Tuning an antibody against an apicomplexan acyl-CoA binding protein

The target is a putative acyl-CoA binding protein from Apicomplexa, and the binder is an antibody Fv with VH and VL chains.

Target sequence: MLDQDFQNATKYVAETKSMKVTNDQKLSFYKYYKQATVGDCNTERPGFYKLEEKAKWDSWNSVKGMSSDAAKEAYVNLLTSIQPSWRG

Starting design: VH: EVQLVESGGGLVQPGGSLRLSCAASGFTISDDVMHWVRQAPGKGLEWVARISPYDGSTRYADSVKGRFTISADTSKNTAYLQMNSLRAEDTAVYYCAREPEYKIGSYGSFDYWGQGTLVTVSS VL: DIQMTQSPSSLSASVGDRVTITCRASQDIKGEFFNYLAWYQQKPGKAPKLLIYWATNLQSGVPSRFSGSGSGTDFTLTISSLQPEDFATYYCQQSYDDSYTFGQGTKVEIK

Folding the sequences together gives this model.
């Protein structure tokens, strides 16, 4: 079930420190998580000096309009592509 | 497509002034952070100044603080470096460079540079 | 200011060699996600060209023989198989704070 898959995937990502993830993949996990759990980006873009917060905000804003279910699926698919055996 | 062209370099005596220009094309200068970086002959790169499009704020290297002023004119799509009280150690090629502020890019890094303009401070 | 120290200051290598250049920051330049380190290539008489940002991200249009690694204070630029056009000076640069400090440079020369 997609909701359970998503919850299991987010737990796996949070708990698996050994998983090698590129900078772009970190942002993709973040944007899909925020779109799935919050919906469209609804905050003001962070100021100039907050480089990491800007990158995260820009990433989340880039998926504006994506449904919660689509974002959950994208998150799970991303994890599966990085770690095909993540489900056990 | 993105292009930066510096101008205004030349020979000036110590204590003199020059104004450098950085004309931009292929993007709107008010969307990105603009920087000046200099390189003395035979030496490495030294960051000089930047201006933020977000709030117009400026920052300067300690070596130029109080003497140099960075500014931008959005109507001309041009950034400037006003250099006053010039010293021999200010002799360098001056580059302008862009730090992207938009969604896709290399935050904190300079993805496009101009060709440079030489400033020589000598008696 | 965060000091950036490169080593070596110069090296000689042949076409096809694997080349590594190191850069050390005087303090940690990693945020929550990213290391705020860039690498640039500069040829004589030319402006610098961005190669790598956030320590490991390859800039668009840069050949895949270039790669970056490291985290925190210690970083490495690697050229896996040196090409004739790669003889240049390389600079690291931090953007963790608002001072944008460059390393001193590493000149890569033909042997």
């Amino acid at each position: 079930m997609l909701d359970q898959d998503f919850q299991n995937a987010t737990k796996y990502v949070a708990e698996t420190k050994s998983m090698k993830v590129t900078n772009d993949q970190k942002l993709s996990f973040y944007k899909y998580y925020k779109q799935a759990t919050v919906g469209d980006c609804n905050t003001e873009r962070p100021g100039f000096y907050k480089l990491e917060e800007k990158a995260k905000w820009d990433s989340w804003n880039s998926v504006k309009g994506m449904s919660s279910d689509a974002a959950k699926e994208a998150y799970v698919n991303l994890l599966t592509s990085i770690q095909p055996s993540w489900r056990g | 497509e993105v292009q930066l062209v510096e101008s205004g370099g030349g020979l000036v005596q110590p204590g003199g002034s020059l104004r450098l220009s950085c004309a931009a094309s292929g993007f709107t200068i008010s969307d990105d952070v603009m920087h000046w970086v200099r390189q003395a002959p035979g030496k490495g790169l030294e960051w000089v100044a930047r201006i933020s499009p977000y709030d117009g704020s400026t920052r300067y290297a300690d070596s130029v603080k109080g003497r140099f002023t960075i500014s931008a004119d959005t109507s001309k799509n041009t950034a400037y470096l006003q250099m006053n009280s010039l010293r021999a150690e200010d002799t360098a090629v001056y580059y302008c460079a862009r730090e992207p502020e938009y969604k896709i890019g290399s935050y904190g890094s300079f993805d496009y540079w101009g060709q440079g303009t030489l400033v020589t401070v000598s008696s | 200011d965060i000091q950036m120290t490169q080593s070596p200051s110069s090296l000689s290598a042949s076409v096809g060699d694997r080349v590594t250049i190191t850069c050390r920051a005087s303090q940690d330049i990693k945020g929550e996600f990213f290391n705020y380190l860039a690498w640039y290539q500069q040829k004589p008489g030319k402006a610098p060209k961005l190669l790598i940002y956030w320590a490991t991200n390859l800039q668009s249009g840069v050949p895949s023989r270039f790669s970056g690694s490291g985290s925190g204070t210690d970083f490495t630029l690697t050229i896996s198989s040196l090409q004739p056009e790669d003889f240049a000076t390389y600079y690291c640069q931090q953007s963790y704070d608002d001072s944008y400090t460059f390393g001193q440079g590493t000149k890569v020369e033909i042997k």

The target's site spans two helical stretches, N23 to Y30 and L51 to S59, plus a loop carrying R45, F48 and Y49. Antibody residues are labelled VH or VL and numbered sequentially along each chain; unlabelled residues belong to the target.

Every structure here, and every verdict on whether binding rises, falls or holds, is computed rather than measured. Each variant is built on, and compared with, the best design so far, called the baseline.

1. Q: In CDR-L1, VL G31 grazes E52, while VL E32 makes a backbone hydrogen bond with E52 and a salt bridge with K56. Is VL G31D/E32D an upgrade? A: No, it's a predicted downgrade, and the complex cannot be modelled reliably. Extra negative charge near E52 and a shorter reach to K56 are both plausible causes.

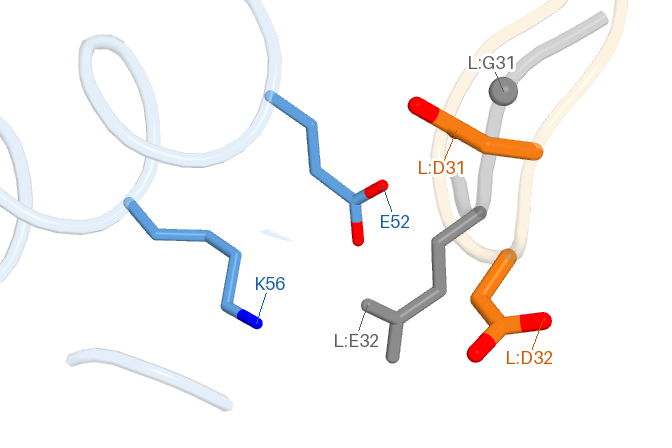
VL G31D/E32D beside E52 and K56, with old side chains in gray, new ones in orange and target residues in blue. Here and below, any dashes link polar atoms that lie close in one sampled model; the description keeps to bonds found in a majority of the models.

2. Q: VL Y36, also in CDR-L1, rests against L51 and hydrogen-bonds to E52, including its backbone. Is VL Y36W predicted to strengthen or weaken binding? A: Strengthen it, by a wide margin, so it becomes the baseline. Tryptophan gives up the backbone bond but still hydrogen-bonds to E52 and now lies against both L51 and E52. Its broader ring probably covers this helix better while still offering a donor.

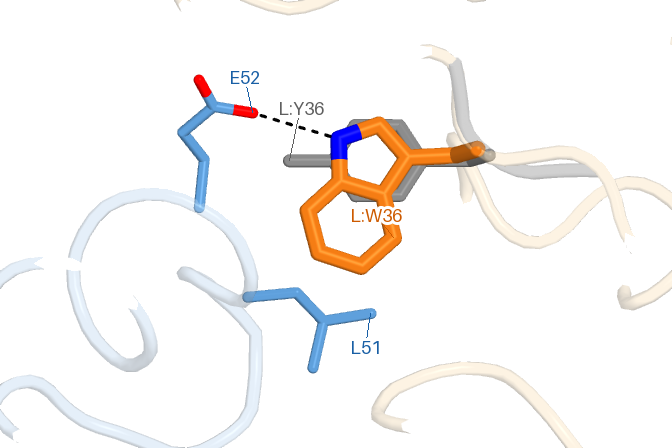
VL Y36W with L51 and E52.

3. Q: VH D55, in CDR-H2, has no steady contact with the target. How does VH D55W compare with the baseline? A: It matches it closely in predicted affinity and is not kept. The ring reaches G47 and F48, but VL F34 loses a backbone hydrogen bond to E52, so gains and losses may cancel.

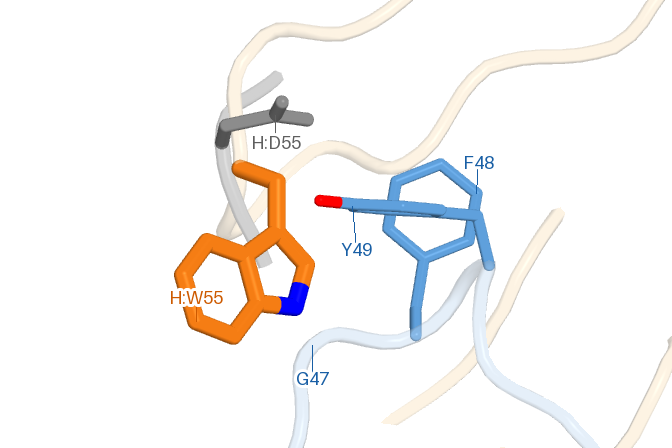
VH D55W near G47, F48 and Y49.

4. Q: VL F34, in CDR-L1, sits against N23, L27 and E52, and VL Y100, in CDR-L3, just brushes F48. What is the expected effect of VL F34D/Y100S? A: It is expected to diminish binding sharply, and no dependable complex emerges. An acid between greasy L27 and acidic E52 looks a poor fit, though losing the tyrosine may contribute.

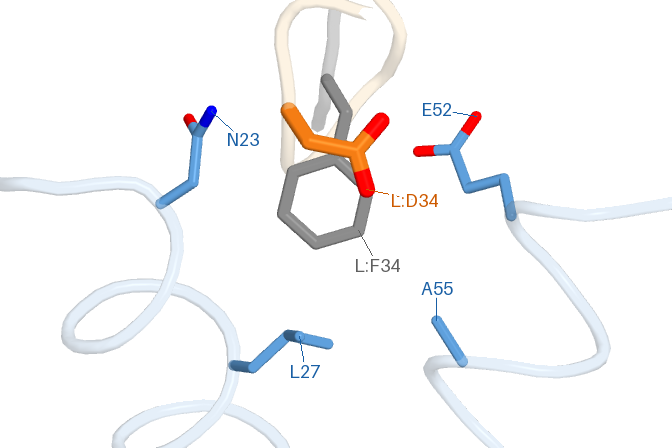
VL F34D among N23, L27, E52 and A55.

5. Q: VH Y107, in CDR-H3, lies against K54 and A55 and hydrogen-bonds to D58. VL W54, in CDR-L2, covers N23, L27 and A55. Is VH Y107R with VL W54R an upgrade? A: No, the prediction is a downgrade. VH R107 forms a salt bridge with D58 and touches L51, but sits near the like-charged R45, while VL R54 pairs with D24. The new salt bridges apparently cannot repay the lost aromatic packing.

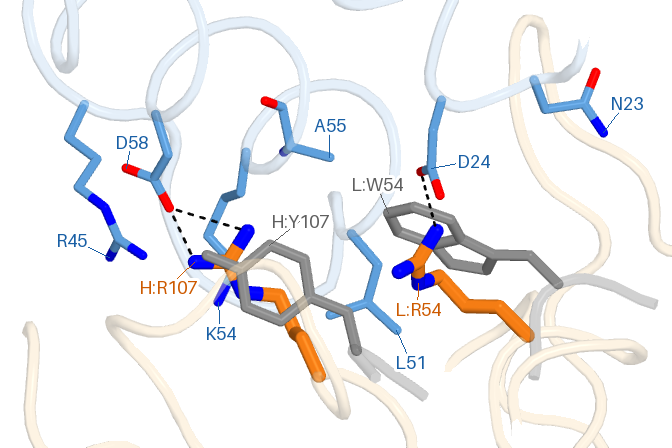
VH Y107R and VL W54R with N23, D24, R45, L51, K54, A55 and D58.

6. Q: VL W36 covers L51 and E52 and hydrogen-bonds to the latter. Is VL W36P predicted to strengthen or weaken binding? A: Weaken it. Proline holds no steady contact with the target, likely because it has neither the reach nor the hydrogen-bond donor of tryptophan.

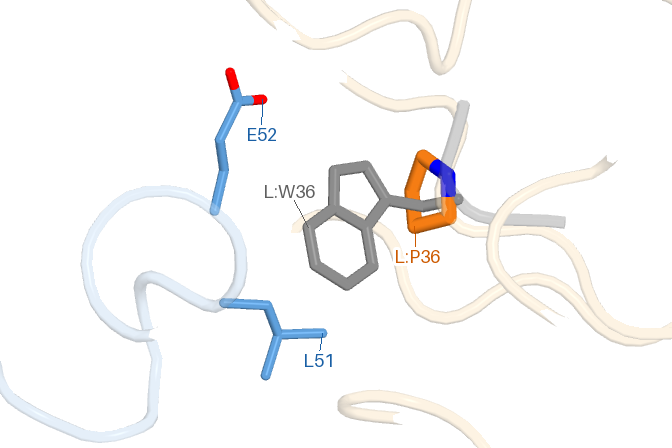
VL W36P beside L51 and E52.

7. Q: VH E99, in CDR-H3, only skims L51. How does VH E99N compare with the baseline? A: Predicted affinity is about level, and the baseline stays. Asparagine makes no lasting contact, which suggests that the glutamate's charge and light touch add little.

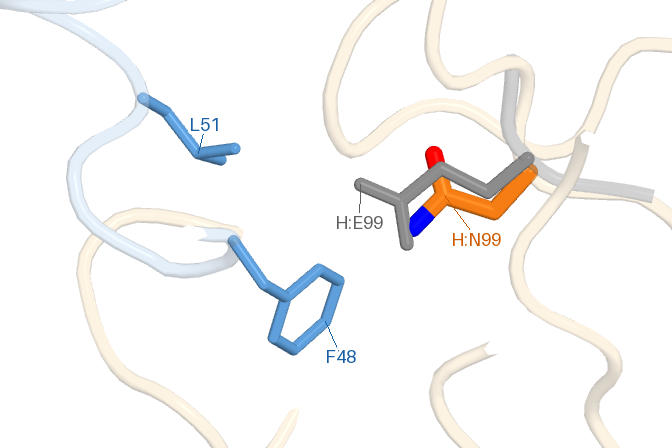
VH E99N near F48 and L51.

8. Q: VH D55 lacks a steady contact, whereas VL F34 meets N23, L27 and E52. What should we expect from VH D55S with VL F34T? A: A large drop in predicted binding, with no trustworthy placement on the target. Suspicion falls on VL T34, which may be too small and polar for this spot, but the swap is not tested alone.

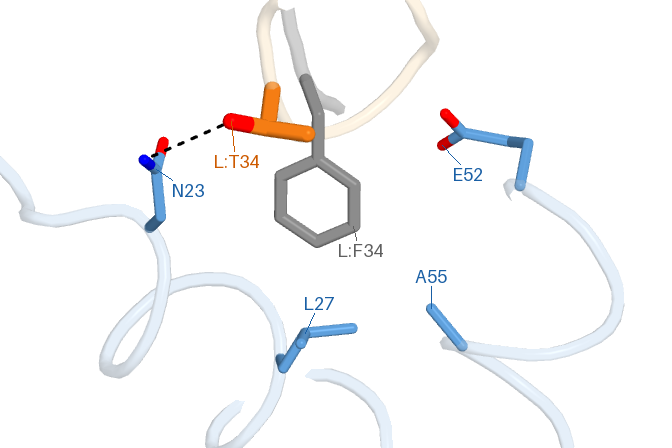
VL F34T among N23, L27, E52 and A55.

9. Q: VL G31 has only a glancing contact with E52. Is VL G31S an upgrade? A: No, it's a sideways move in predicted binding and is not adopted. Serine gains a hydrogen bond to E52 while VL W36 loses its own, so the glutamate may simply be changing partners.

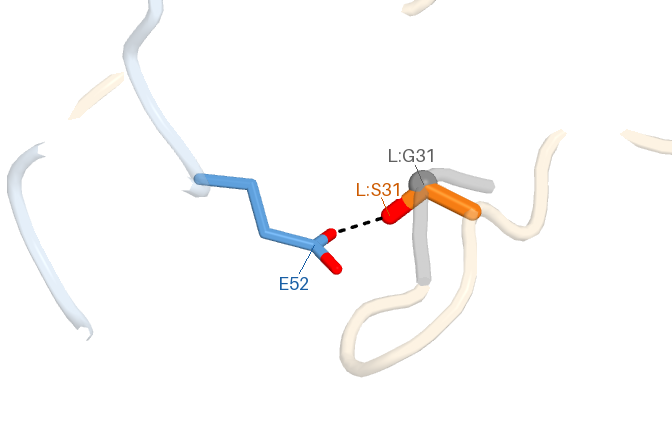
VL G31S next to E52.

10. Q: VH S52, in CDR-H2, sits against F48. Is VH S52Y predicted to strengthen or weaken binding? A: Strengthen it, and the swap joins VL Y36W in the baseline. Tyrosine keeps the contact, and VH E101 now touches F48 too. An aromatic ring probably shelters this phenylalanine better than a small serine can.

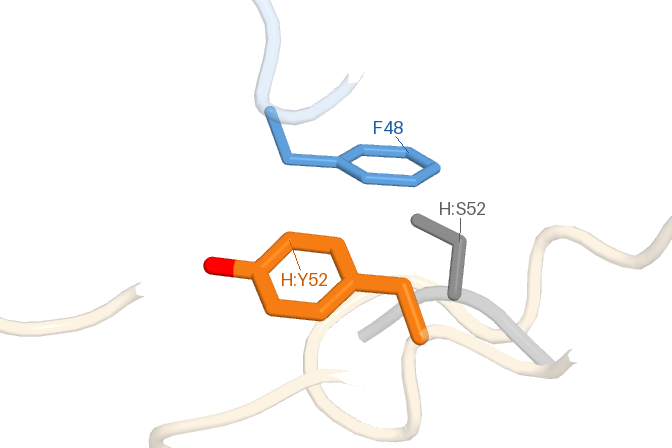
VH S52Y against F48.

11. Q: VH Y107 leans on K54 and A55 and hydrogen-bonds to D58. How does VH Y107I compare with the baseline? A: It falls far short in predicted affinity. Isoleucine loses those contacts and touches L51 instead. Being hydrophobic seems insufficient here, as tyrosine supplies both a flat face for the helix and a hydroxyl for D58.

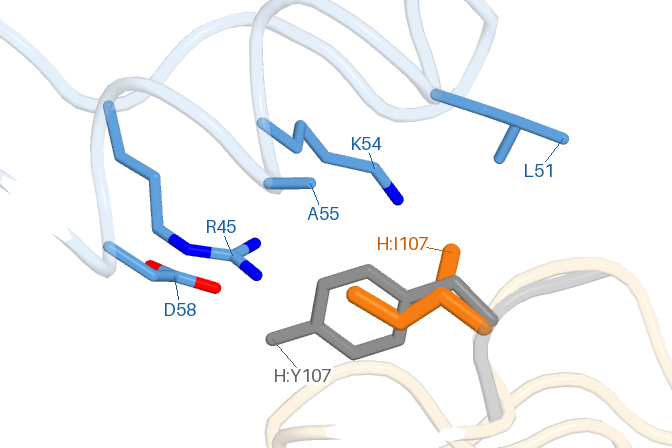
VH Y107I with R45, L51, K54, A55 and D58.

12. Q: VH E99 is just within reach of L51, and VL W54 lies over N23 and L27, with a backbone hydrogen bond to N23. What is the expected effect of VH E99Y with VL W54L? A: Diminished binding is expected. VH Y99 gains contact with F48 and L51, while VL L54 keeps only the backbone bond. Losing the tryptophan's coverage may outweigh the gain, though the tyrosine could carry its own cost.

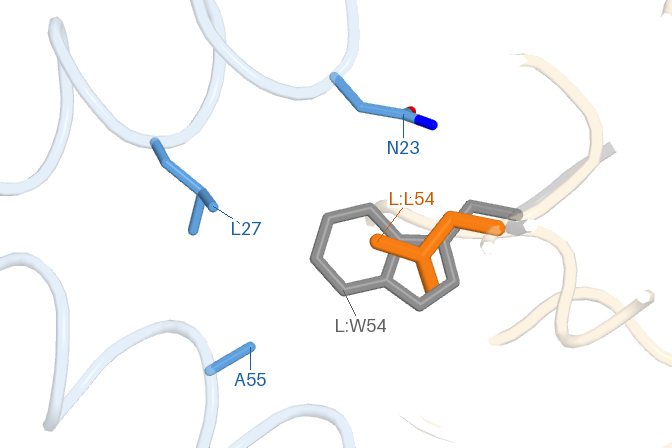
VL W54L near N23, L27 and A55.

13. Q: VH Y52 rests against F48, and VL N57, in CDR-L2, hydrogen-bonds to N23. Is VH Y52E with VL N57F an upgrade? A: No, it's a steep predicted downgrade, and the antibody's position becomes uncertain. Either mismatch could be responsible: glutamate brings charge to a hydrophobic ring, and phenylalanine has no polar group for N23.

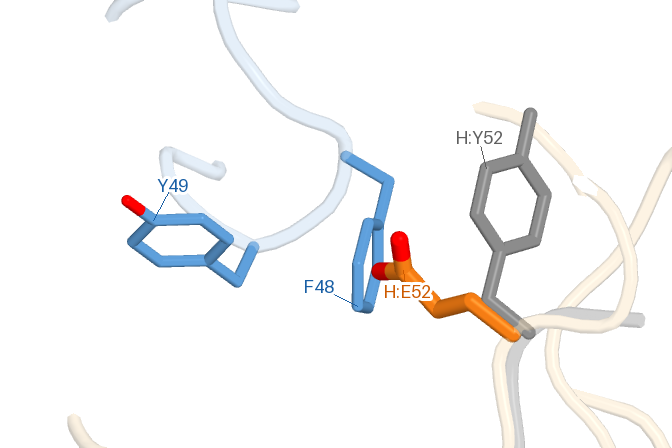
VH Y52E, laid onto the earlier design's pose, beside F48 and Y49.

14. Q: VH I104, in CDR-H3, touches D58 and S59, and VL N57 hydrogen-bonds to N23. Is VH I104V with VL N57T predicted to strengthen or weaken binding? A: Weaken it. Threonine preserves the bond to N23, but the shorter valine no longer reaches S59. That lost contact is the likelier cause, although the swaps are not separated.

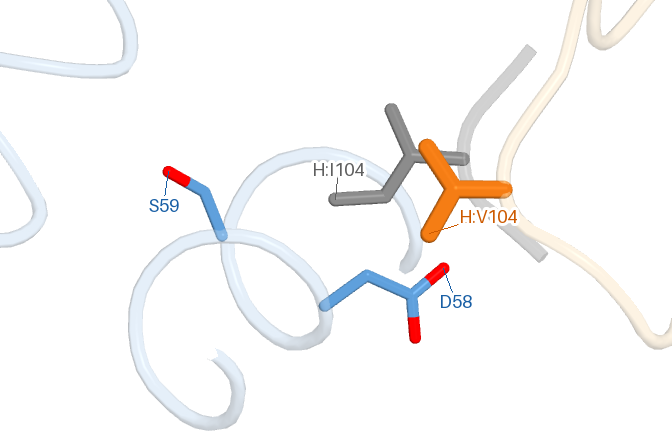
VH I104V with D58 and S59.

15. Q: VL G31 sits at the fringe of E52. How does VL G31D alone compare with the baseline? A: Its predicted affinity is much lower. The aspartate presses against E52, VL E32 also ends up near that acid, and both the VL F33 contact with L27 and the VL W36 hydrogen bond to E52 disappear. Since neutral serine was tolerated here, charge repulsion is the likely problem.

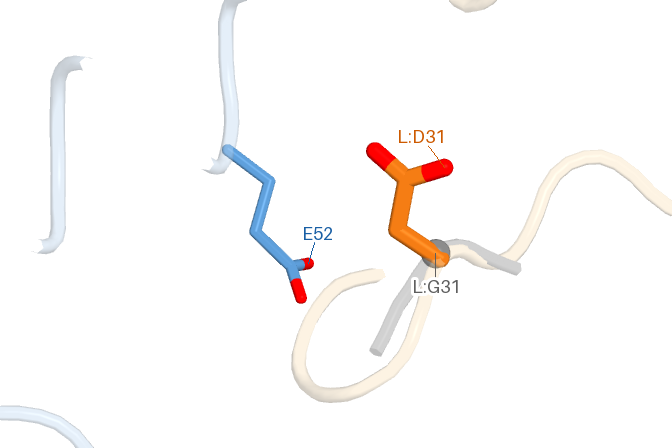
VL G31D next to E52.

16. Q: In CDR-L1, VL F33 touches K26, L27, Y30 and K56, and VL F34 touches N23, L27 and E52. What is the expected effect of VL F33L/F34L? A: It is expected to enhance binding, and both swaps enter the baseline. VL L33 stays against Y30 and K56 and retains backbone hydrogen bonds to K26 and E52. VL L34 stays against N23 and E52 and adds a backbone bond to E52. Neither touches L27, so the gain may come from a better-seated loop that is still hydrophobic.

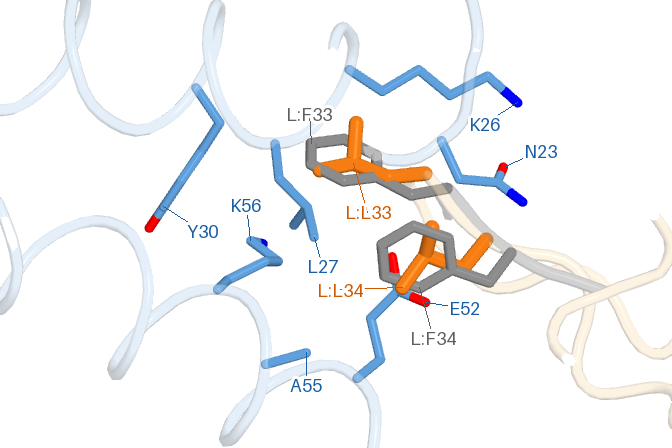
VL F33L/F34L with N23, K26, L27, Y30, E52, A55 and K56.

17. Q: VL N57 hydrogen-bonds to N23. Is VL N57S an upgrade? A: No, the prediction is a sideways move, so asparagine stays. Serine also bonds to N23, suggesting that a small polar side chain is enough.

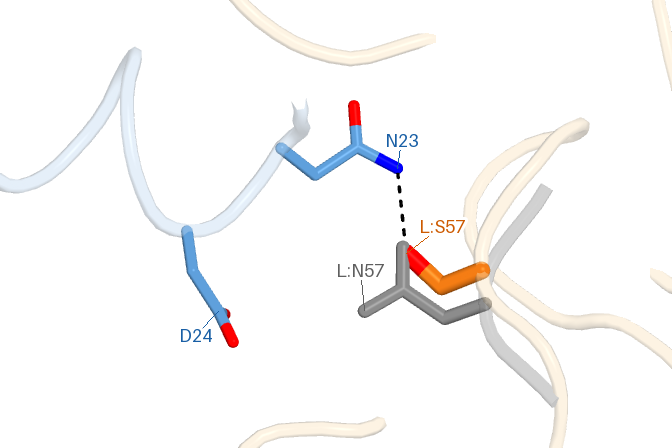
VL N57S near N23 and D24.

18. Q: VH D55 now grazes F48. Is VH D55W predicted to strengthen or weaken binding on this baseline? A: Weaken it. Tryptophan gets no more than a light touch on F48, and VL L33 loses contact with Y30. The contacts don't clearly explain why this swap was neutral earlier, though the newer VH Y52 may leave it less room.

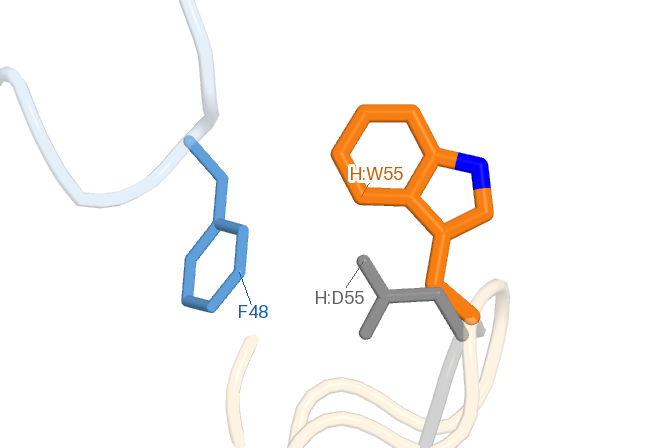
VH D55W beside F48.

The best design overall is variant 16, which carries VH S52Y and VL F33L/F34L/Y36W. It is predicted to bind far better than the start, with a confidently modelled interface.

Final design: VH: EVQLVESGGGLVQPGGSLRLSCAASGFTISDDVMHWVRQAPGKGLEWVARIYPYDGSTRYADSVKGRFTISADTSKNTAYLQMNSLRAEDTAVYYCAREPEYKIGSYGSFDYWGQGTLVTVSS VL: DIQMTQSPSSLSASVGDRVTITCRASQDIKGELLNWLAWYQQKPGKAPKLLIYWATNLQSGVPSRFSGSGSGTDFTLTISSLQPEDFATYYCQQSYDDSYTFGQGTKVEIK

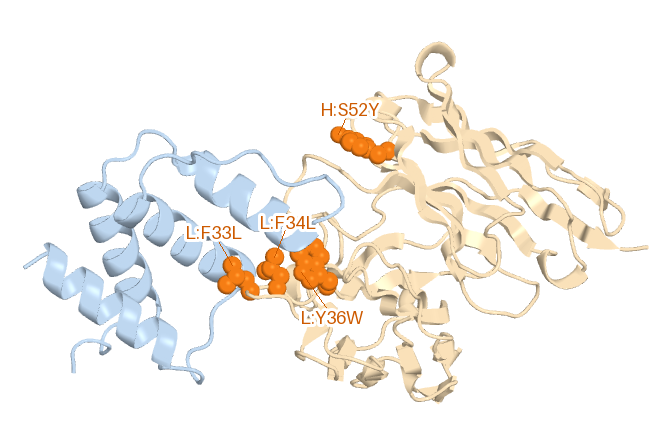
The final complex, with the target in pale blue, the antibody in pale orange and side chains that differ from the start as orange spheres.

So what does this target want? The predictions favor aromatic side chains at three anchors: tryptophan at VL 36 over L51 and E52, tyrosine at VH 52 against F48, and tyrosine at VH 107 across K54 and A55 with its hydroxyl toward D58. They also favor leucines at VL 33 and 34, tested only as a pair.

On less direct evidence, they favor keeping VL W54 over N23 and L27, VH I104 against D58 and S59, and a small polar residue at VL 57 for N23. The modelled salt bridges from VH E101 to R45 and K54, and from VL E32 to K56, are present in both the first and final designs, though their worth is never isolated.

The predictions argue against adding acid near E52, especially at VL 31, against polar residues at VL 34, and against trading aromatic packing for salt bridges. Extra bulk at VH 55 brings no predicted gain.